# Nanobody variants against an immunoglobulin domain-containing protein

The target is an immunoglobulin domain-containing protein from Otophysi, possibly a single domain of it. The modelled site lies mostly on β-strands and mixes hydrophobic with charged side chains.

Target sequence: MKILLIFTLCLISDGGASKKVTGYSGGGVLIKCKYDTEYREKQKYFCKGSVPGCSDQIKTGAKNEWINSGRFSLFDDTKSAEFSVMIRELTVEDTGTYHCGVDISWGNDIYTPVELKVKEGE

Starting nanobody (VHH): QVQLQESGGGLVQAGGSLRLSCTTSGRTSSIYLLSWFRQAPGEEREFVGAIFWSSGSTYYADSVKGRFTISRDNAKNTFYLQMNSLKTEDTAVYYCAAFPQDDDEDPDVFLGYWGQGTQVTVSS

Computed backbone of the complex, before any changes:
């Protein structure tokens, strides 16, 4: 019984509240991801897919500056304890599940699920 | 909905200067971030710099830091990219972008709106 409760809590955590984002083809979105202030110095990332095994789209340890990788940008605002992820030039194929991640080198990463739907523009 | 229109592009010799303008219109009261991007032929759009609406803080890509300056004139709904000490590698189409808060239920989501772009060509 205790083993089932542990697995159930993990599944509930993985399926918890998520950000729902609608974007338009050719446009962009910016998503703010809040974190606890104790994680200010941790690397932040944005990845596509289910956890575990989510594929990093952008990841950085840089603070208070914009980092760019392909169509993705990330700004880690340590004063506000949040980071912003920007996705540019959206296509319908960008529709899917993403995660805002905090890299905890000594433990399990912190994830915030993001469900992105991209509609045709116009 | 936010509309953006860039202007001020053109041909300039290396070492010269240009000032780009981006005029915003429509629903501009909830803008969180204003940004400049550029795209050279065959390349993806690259971040140039940004200004946060509320704080006025500016940030720049390393490749342009110290040479480019972002400013804004709220009375004219216009923000600017002052480009000094131009290099041939600055040749690109420059786009302005605005990220107003979405009217949706999530205050942490912003839709990006883009202008049509203005060409900057830096000759040696």
């Amino acid at each position: 019984m205790k083993i089932l409760l542990i697995f159930t809590l993990c599944l509930i955590s993985d399926g918890g509240a998520s950000k729902k984002v609608t974007g338009y083809s050719g446009g962009g979105v910016l998503i703010k991801c809040k974190y606890d202030t104790e994680y200010r110095e941790k690397q932040k990332y944005f990845c596509k897919g289910s956890v575990p095994g989510c594929s990093d789209q952008i990841k950085t340890g840089a603070k208070n500056e914009w980092i760019n990788s392909g169509r993705f940008s990330l700004f880690d605002d340590t004063k506000s304890a949040e980071f912003s992820v920007m996705i540019r030039e959206l296509t319908v194929e960008d529709t899917g599940t993403y995660h805002c991640g905090v890299d905890i080198s000594w433990g399990n990463d912190i994830y915030t699920p993001v469900e992105l739907k991209v509609k045709e523009g116009e | 909905q936010v509309q953006l229109q860039e202007s001020g592009g053109g041909l300039v010799q290396a070492g010269g200067s240009l000032r780009l303008s981006c005029t915003t219109s429509g629903r501009t009261s909830s803008i969180y971030l204003l940004s400049w991007f550029r795209q050279a032929p065959g390349e993806e759009r690259e971040f140039v710099g940004a200004i946060f609406w509320s704080s006025g803080s500016t940030y720049y890509a390393d490749s342009v830091k110290g040479r480019f300056t972002i400013s804004r004139d709220n009375a004219k709904n216009t923000f600017y990219l002052q480009m000094n000490s131009l290099k041939t590698e600055d040749t690109a189409v420059y786009y302005c972008a605005a990220f107003p808060q979405d009217d949706d239920e999530d205050p942490d989501v912003f839709l990006g709106y883009w202008g049509q772009g203005t060409q900057v060509t830096v000759s040696s």

Numbering is sequential along each chain and follows no antibody scheme. All structures and changes in binding are computed, and none is confirmed by measurement. Every mutation is in the binder.

## Step 1: T to A at position 58

T58, in CDR2, has no lasting contact with the target. With alanine introduced, predicted affinity rises, and the variant becomes the running best. A58 also stays clear of the target. Elsewhere, binder D108 gains a salt bridge to target K32, while binder R45 and Y59 lose target E89 and W66, respectively. These contacts do not clearly explain the gain.

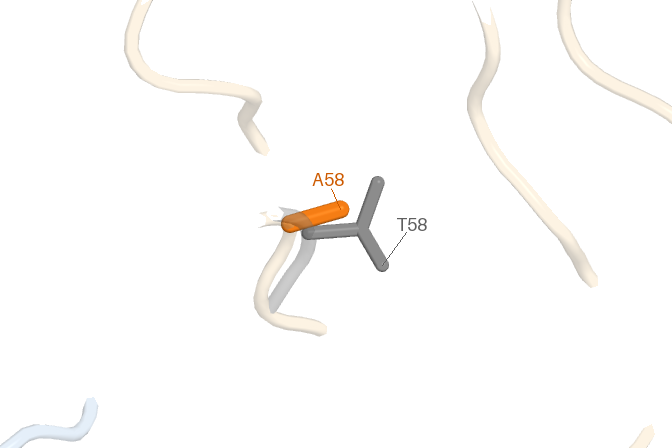
T to A at position 58 (old side chain gray, new orange), with no target residue (blue in other close-ups) near enough to draw. In every panel, a dashed line is a polar contact in that particular model; the text counts only contacts that most of the models share.

## Step 2: Y to G at position 32, F to W at position 110

Y32 in CDR1 and F110 in CDR3 both rest against target L30 and K32. Y32 also hydrogen-bonds to target S84, and F110 pairs backbones with target L30. In simulations, the variant binds far less favorably than the running best and is dropped. It cannot be placed reliably. Loss of the tyrosine ring, crowding by tryptophan, or both may be responsible.

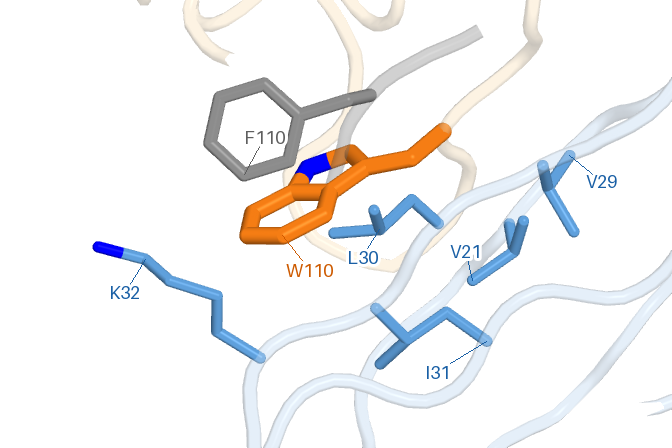
F to W at position 110, laid onto the earlier pose, with target V21, L30 and K32.

## Step 3: G to L at position 112

G112, in CDR3, forms a backbone hydrogen bond with target G28. Following the mutation, predicted binding is enhanced, and leucine is carried forward. L112 keeps the bond and lays its side chain against target G28, probably burying surface that glycine leaves open.

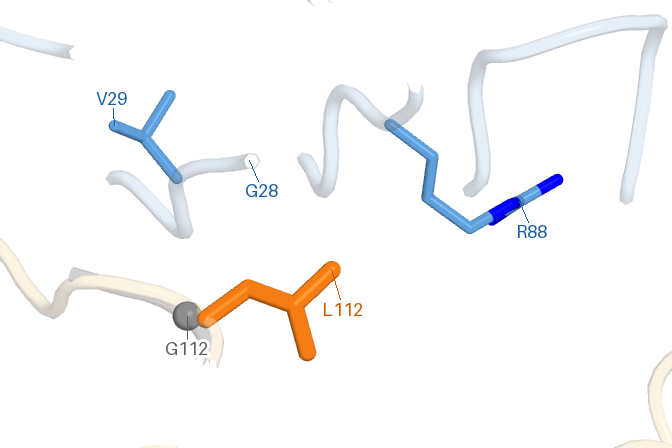
G to L at position 112, with target G28, V29 and R88.

## Step 4: Y to S at position 32, L to W at position 33

In CDR1, Y32 covers target L30 and K32, and L33 meets target W66. Modelled engagement of the target wanes sharply, and the pair is discarded. No dependable pose emerges. Serine may be too small or tryptophan too large, but their effects cannot be separated.

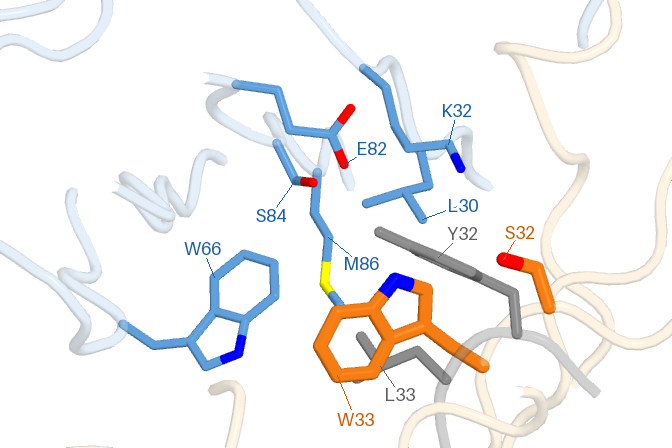
Y to S at position 32 and L to W at position 33, with target L30, K32 and W66.

## Step 5: L to D at position 33

Binder L33 makes a nonpolar contact with target W66. With aspartate introduced, predicted affinity falls steeply, so leucine stays. D33 forms a salt bridge with target K32, but the pose shifts: binder Y32 leaves target L30 and K32, and framework F37 leaves target R88. The charge pair apparently cannot repay the lost packing.

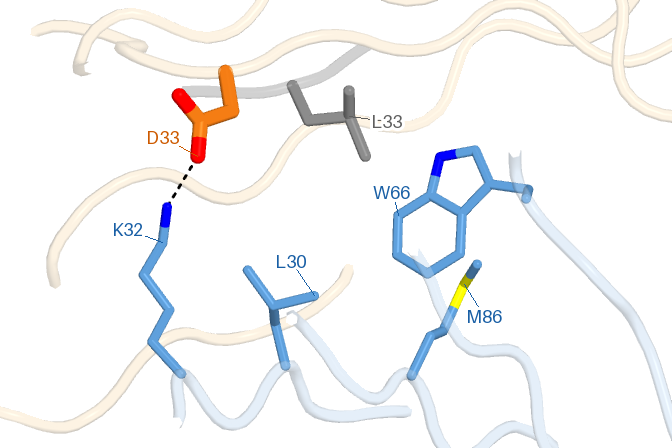
L to D at position 33, with target L30, K32, W66 and M86.

## Step 6: Y to Q at position 32

Binder Y32 lies across target L30 and K32. In simulations, the glutamine variant binds much less favorably than the running best and is set aside. Q32 hydrogen-bonds to target K32 but loses the packing, and binder D108 loses its salt bridge to that lysine. A flexible amide seems a poor substitute for a broad ring.

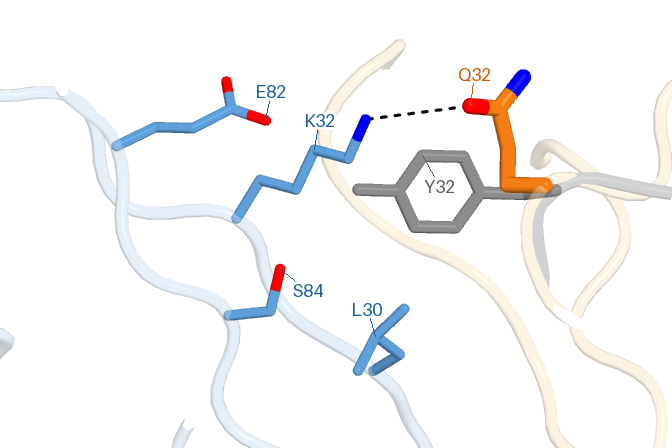
Y to Q at position 32, with target L30, K32, E82 and S84.

## Step 7: F to G at position 99, P to E at position 107

In CDR3, F99 sits against target L30 and M86, while P107 grazes target K32. Following these mutations, predicted binding is greatly reduced, and neither is kept. The binder's placement becomes uncertain. Removing the phenyl ring may leave a cavity, and either change could loosen the loop.

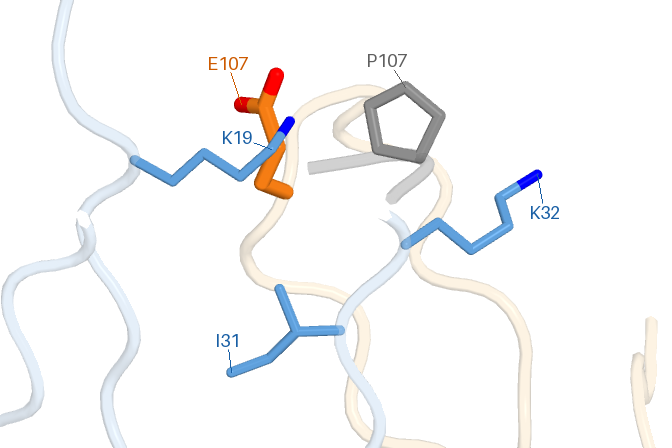
P to E at position 107, laid onto the earlier pose, with target K19, I31 and K32.

## Step 8: F to T at position 99

Binder F99 spans the hydrophobic target residues L30 and M86. Modelled engagement by the threonine variant wanes, so phenylalanine stays. T99 reaches only target L30, suggesting that it is too short for the patch. New contacts from binder L111 to target Y24 and from binder L112 to target M86 do not appear to compensate.

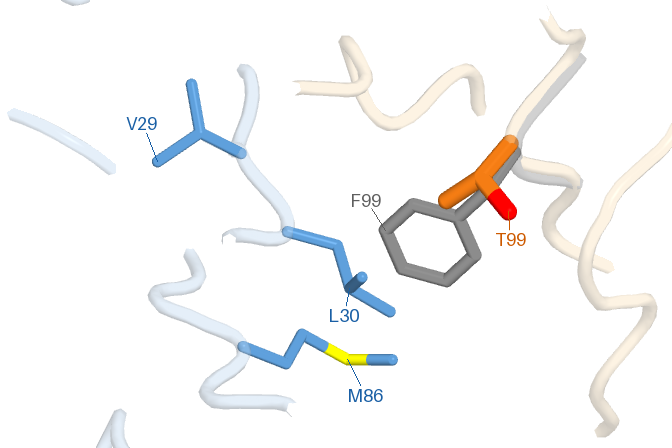
F to T at position 99, with target V29, L30 and M86.

## Step 9: Y to I at position 59

Y59, in CDR2, leans on target N64 and F75. With isoleucine introduced, predicted affinity falls sharply, and the running best stands. The complex is too uncertain to show new contacts. A shorter, branched side chain plausibly cannot reproduce the aromatic contact with target F75.

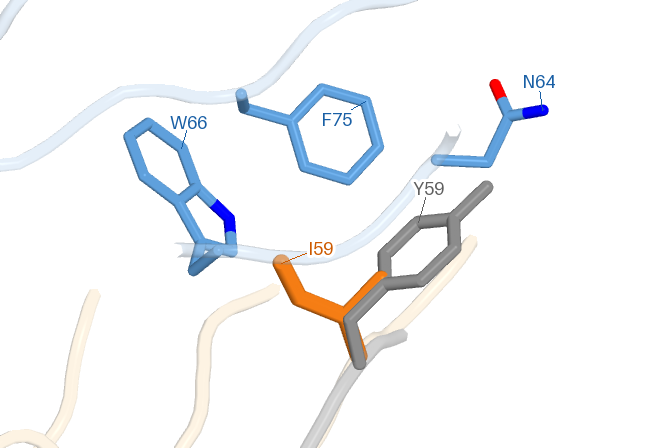
Y to I at position 59, laid onto the earlier pose, with target N64, W66 and F75.

## Step 10: F to H at position 52, F to M at position 99

F52, in CDR2, touches target F75, and binder F99 touches target L30 and M86. In simulations, the variant binds far less favorably than the running best and is dropped. Both new residues keep those partners, and H52 adds packing and a hydrogen bond with target W66. Losses elsewhere include the salt bridge from binder D108 to target K32. Histidine's polarity or methionine's flexibility may matter, but the contacts do not explain so large a drop.

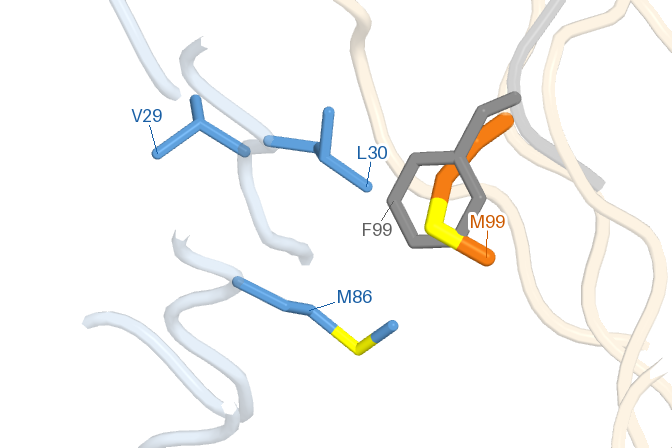
F to M at position 99, with target V29, L30 and M86.

## Step 11: W to V at position 53, E to Q at position 105

Neither W53 in CDR2 nor E105 in CDR3 contacts the target consistently. Following these mutations, predicted binding is enhanced, and both enter the running best. V53 makes no stable contact, whereas Q105 rests on target T22 and hydrogen-bonds to its backbone. Binder Y32 gains hydrogen bonds to target E82 and S84, and binder D106 a salt bridge to target K19. Glutamine may help because, unlike glutamate, it can donate a hydrogen bond, but neither mutation is tested alone.

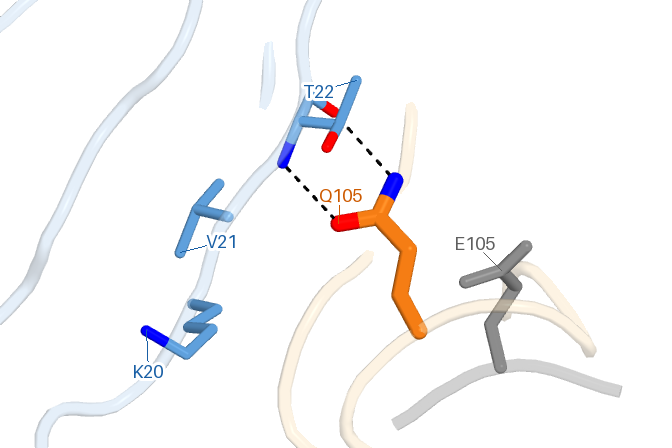
E to Q at position 105, with target K20, V21 and T22.

## Step 12: Y to F at position 32, F to L at position 110

Binder Y32 and F110 share target L30 and K32, and Y32 hydrogen-bonds to target E82 and S84. Modelled engagement wanes, and the pair is discarded. F32 keeps the packing without the hydrogen bonds, while L110 holds target L30 but loses K32. Binder Q105 and D106 also release target T22 and K19, respectively. The missing hydroxyl and the smaller leucine could each contribute.

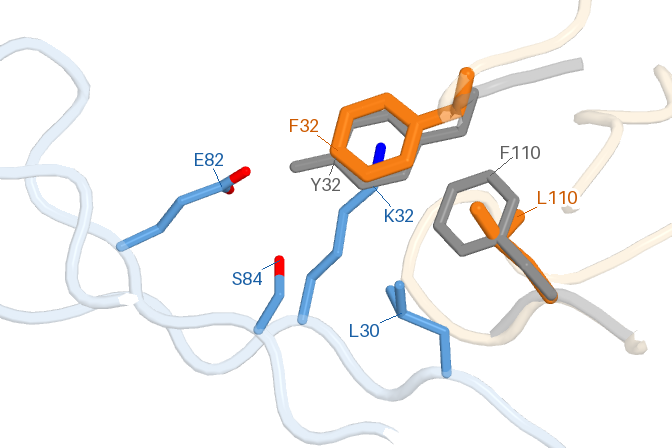
Y to F at position 32 and F to L at position 110, with target L30, K32, E82 and S84.

## Step 13: Q to L at position 105, F to W at position 110

Binder Q105 bonds to the backbone of target T22, and binder F110 contacts target L30 and K32. With both mutations introduced, predicted affinity falls, and neither is kept. L105 still touches target T22 but loses the hydrogen bond. W110 preserves its contacts, yet binder D106 and D108 lose salt bridges to target K19 and K34, respectively. Either mutation may disturb the seating of CDR3.

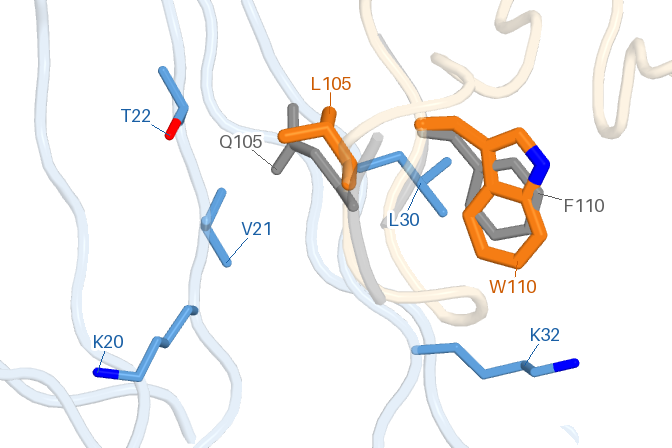
Q to L at position 105 and F to W at position 110, with target T22, L30 and K32.

## Step 14: L to Q at position 111

L111, in CDR3, only brushes target T22, Y24, G28 and V29. In simulations, the variant binds about as favorably as the running best, which is retained. Q111 hydrogen-bonds to the backbone of target T22, perhaps just offsetting the cost of taking its amide out of water.

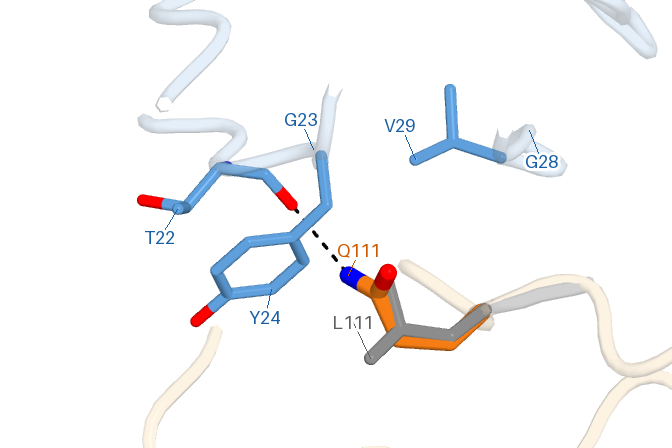
L to Q at position 111, with target T22, Y24, G28 and V29.

## Step 15: P to A at position 100, L to E at position 111

In CDR3, P100 has no persistent target contact, and L111 has only glancing ones. Following these mutations, predicted binding is essentially unaltered, and neither is adopted. A100 stays clear, and E111 skims target Y24 and G28. Although some contacts shift elsewhere, both positions seem peripheral.

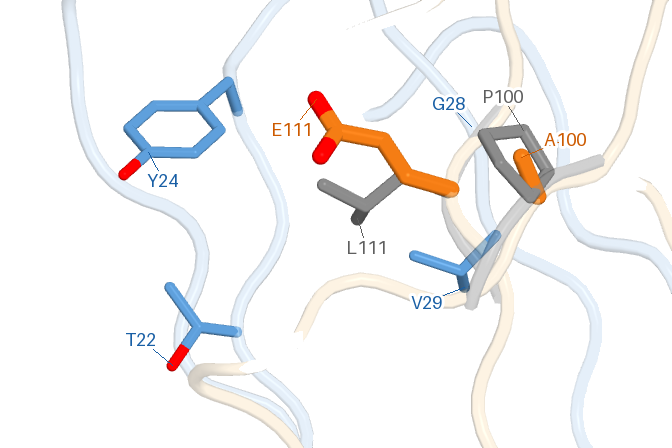
P to A at position 100 and L to E at position 111, with target T22, Y24, G28 and V29.

## Step 16: Q to K at position 101

Q101, in CDR3, has no regular partner on the target. Modelled engagement persists nearly unchanged, and glutamine stays. K101 finds no partner either, so its charge probably faces solvent. Binder Y32 loses its hydrogen bond to target E82 at no evident cost.

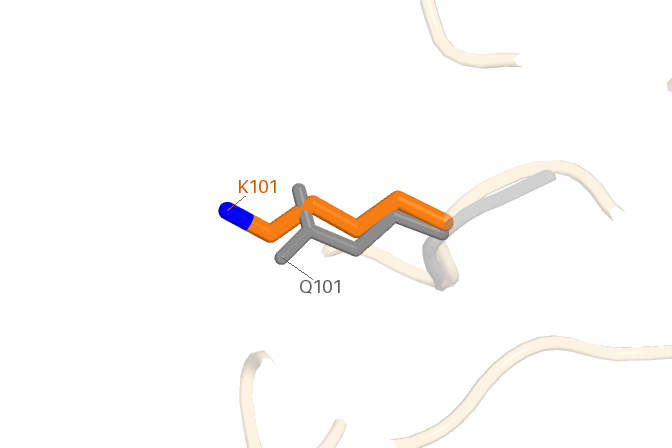
Q to K at position 101, with no target residue near enough to draw.

## The best design and what the target favors

The step 11 variant ranks best, with predicted binding far better than that of the start. It carries T to A at position 58, G to L at position 112, W to V at position 53 and E to Q at position 105.

Final sequence: QVQLQESGGGLVQAGGSLRLSCTTSGRTSSIYLLSWFRQAPGEEREFVGAIFVSSGSAYYADSVKGRFTISRDNAKNTFYLQMNSLKTEDTAVYYCAAFPQDDDQDPDVFLLYWGQGTQVTVSS

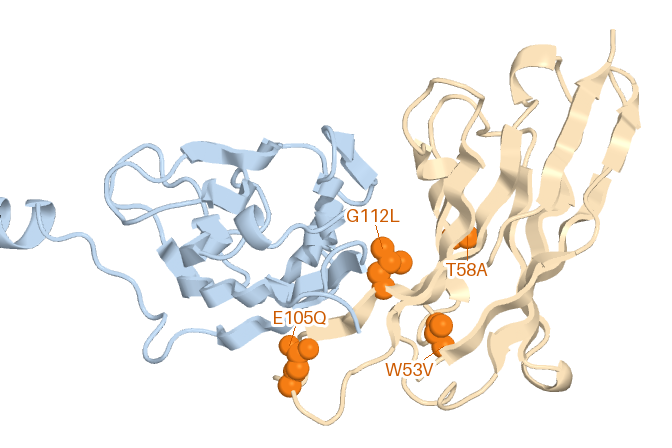
The final complex, with the target pale blue, the binder pale orange and side chains that differ from the start as orange spheres.

The predictions favor aromatic and hydrophobic cover for the target's strands. Binder Y32 and F110 lie over target L30 and K32, binder F99 spans target L30 and M86, binder L33 meets target W66, and binder F52 and Y59 meet target F75. Single mutations support tyrosine at 32 and 59, leucine at 33 and phenylalanine at 99. The case for phenylalanine at 52 and 110 rests on paired mutations.

In the favored model, CDR3 pairs its backbone with target G28, L30 and K32, while its acidic D106 and D108 face target lysines. Leucine is preferred to glycine at binder position 112, and a hydrogen-bonding amide appears to suit 105. Positions 100, 101 and 111 tolerate the changes tried. The predictions argue against shrinking the central aromatics or trading their packing, or that of binder L33, for a new hydrogen bond or salt bridge.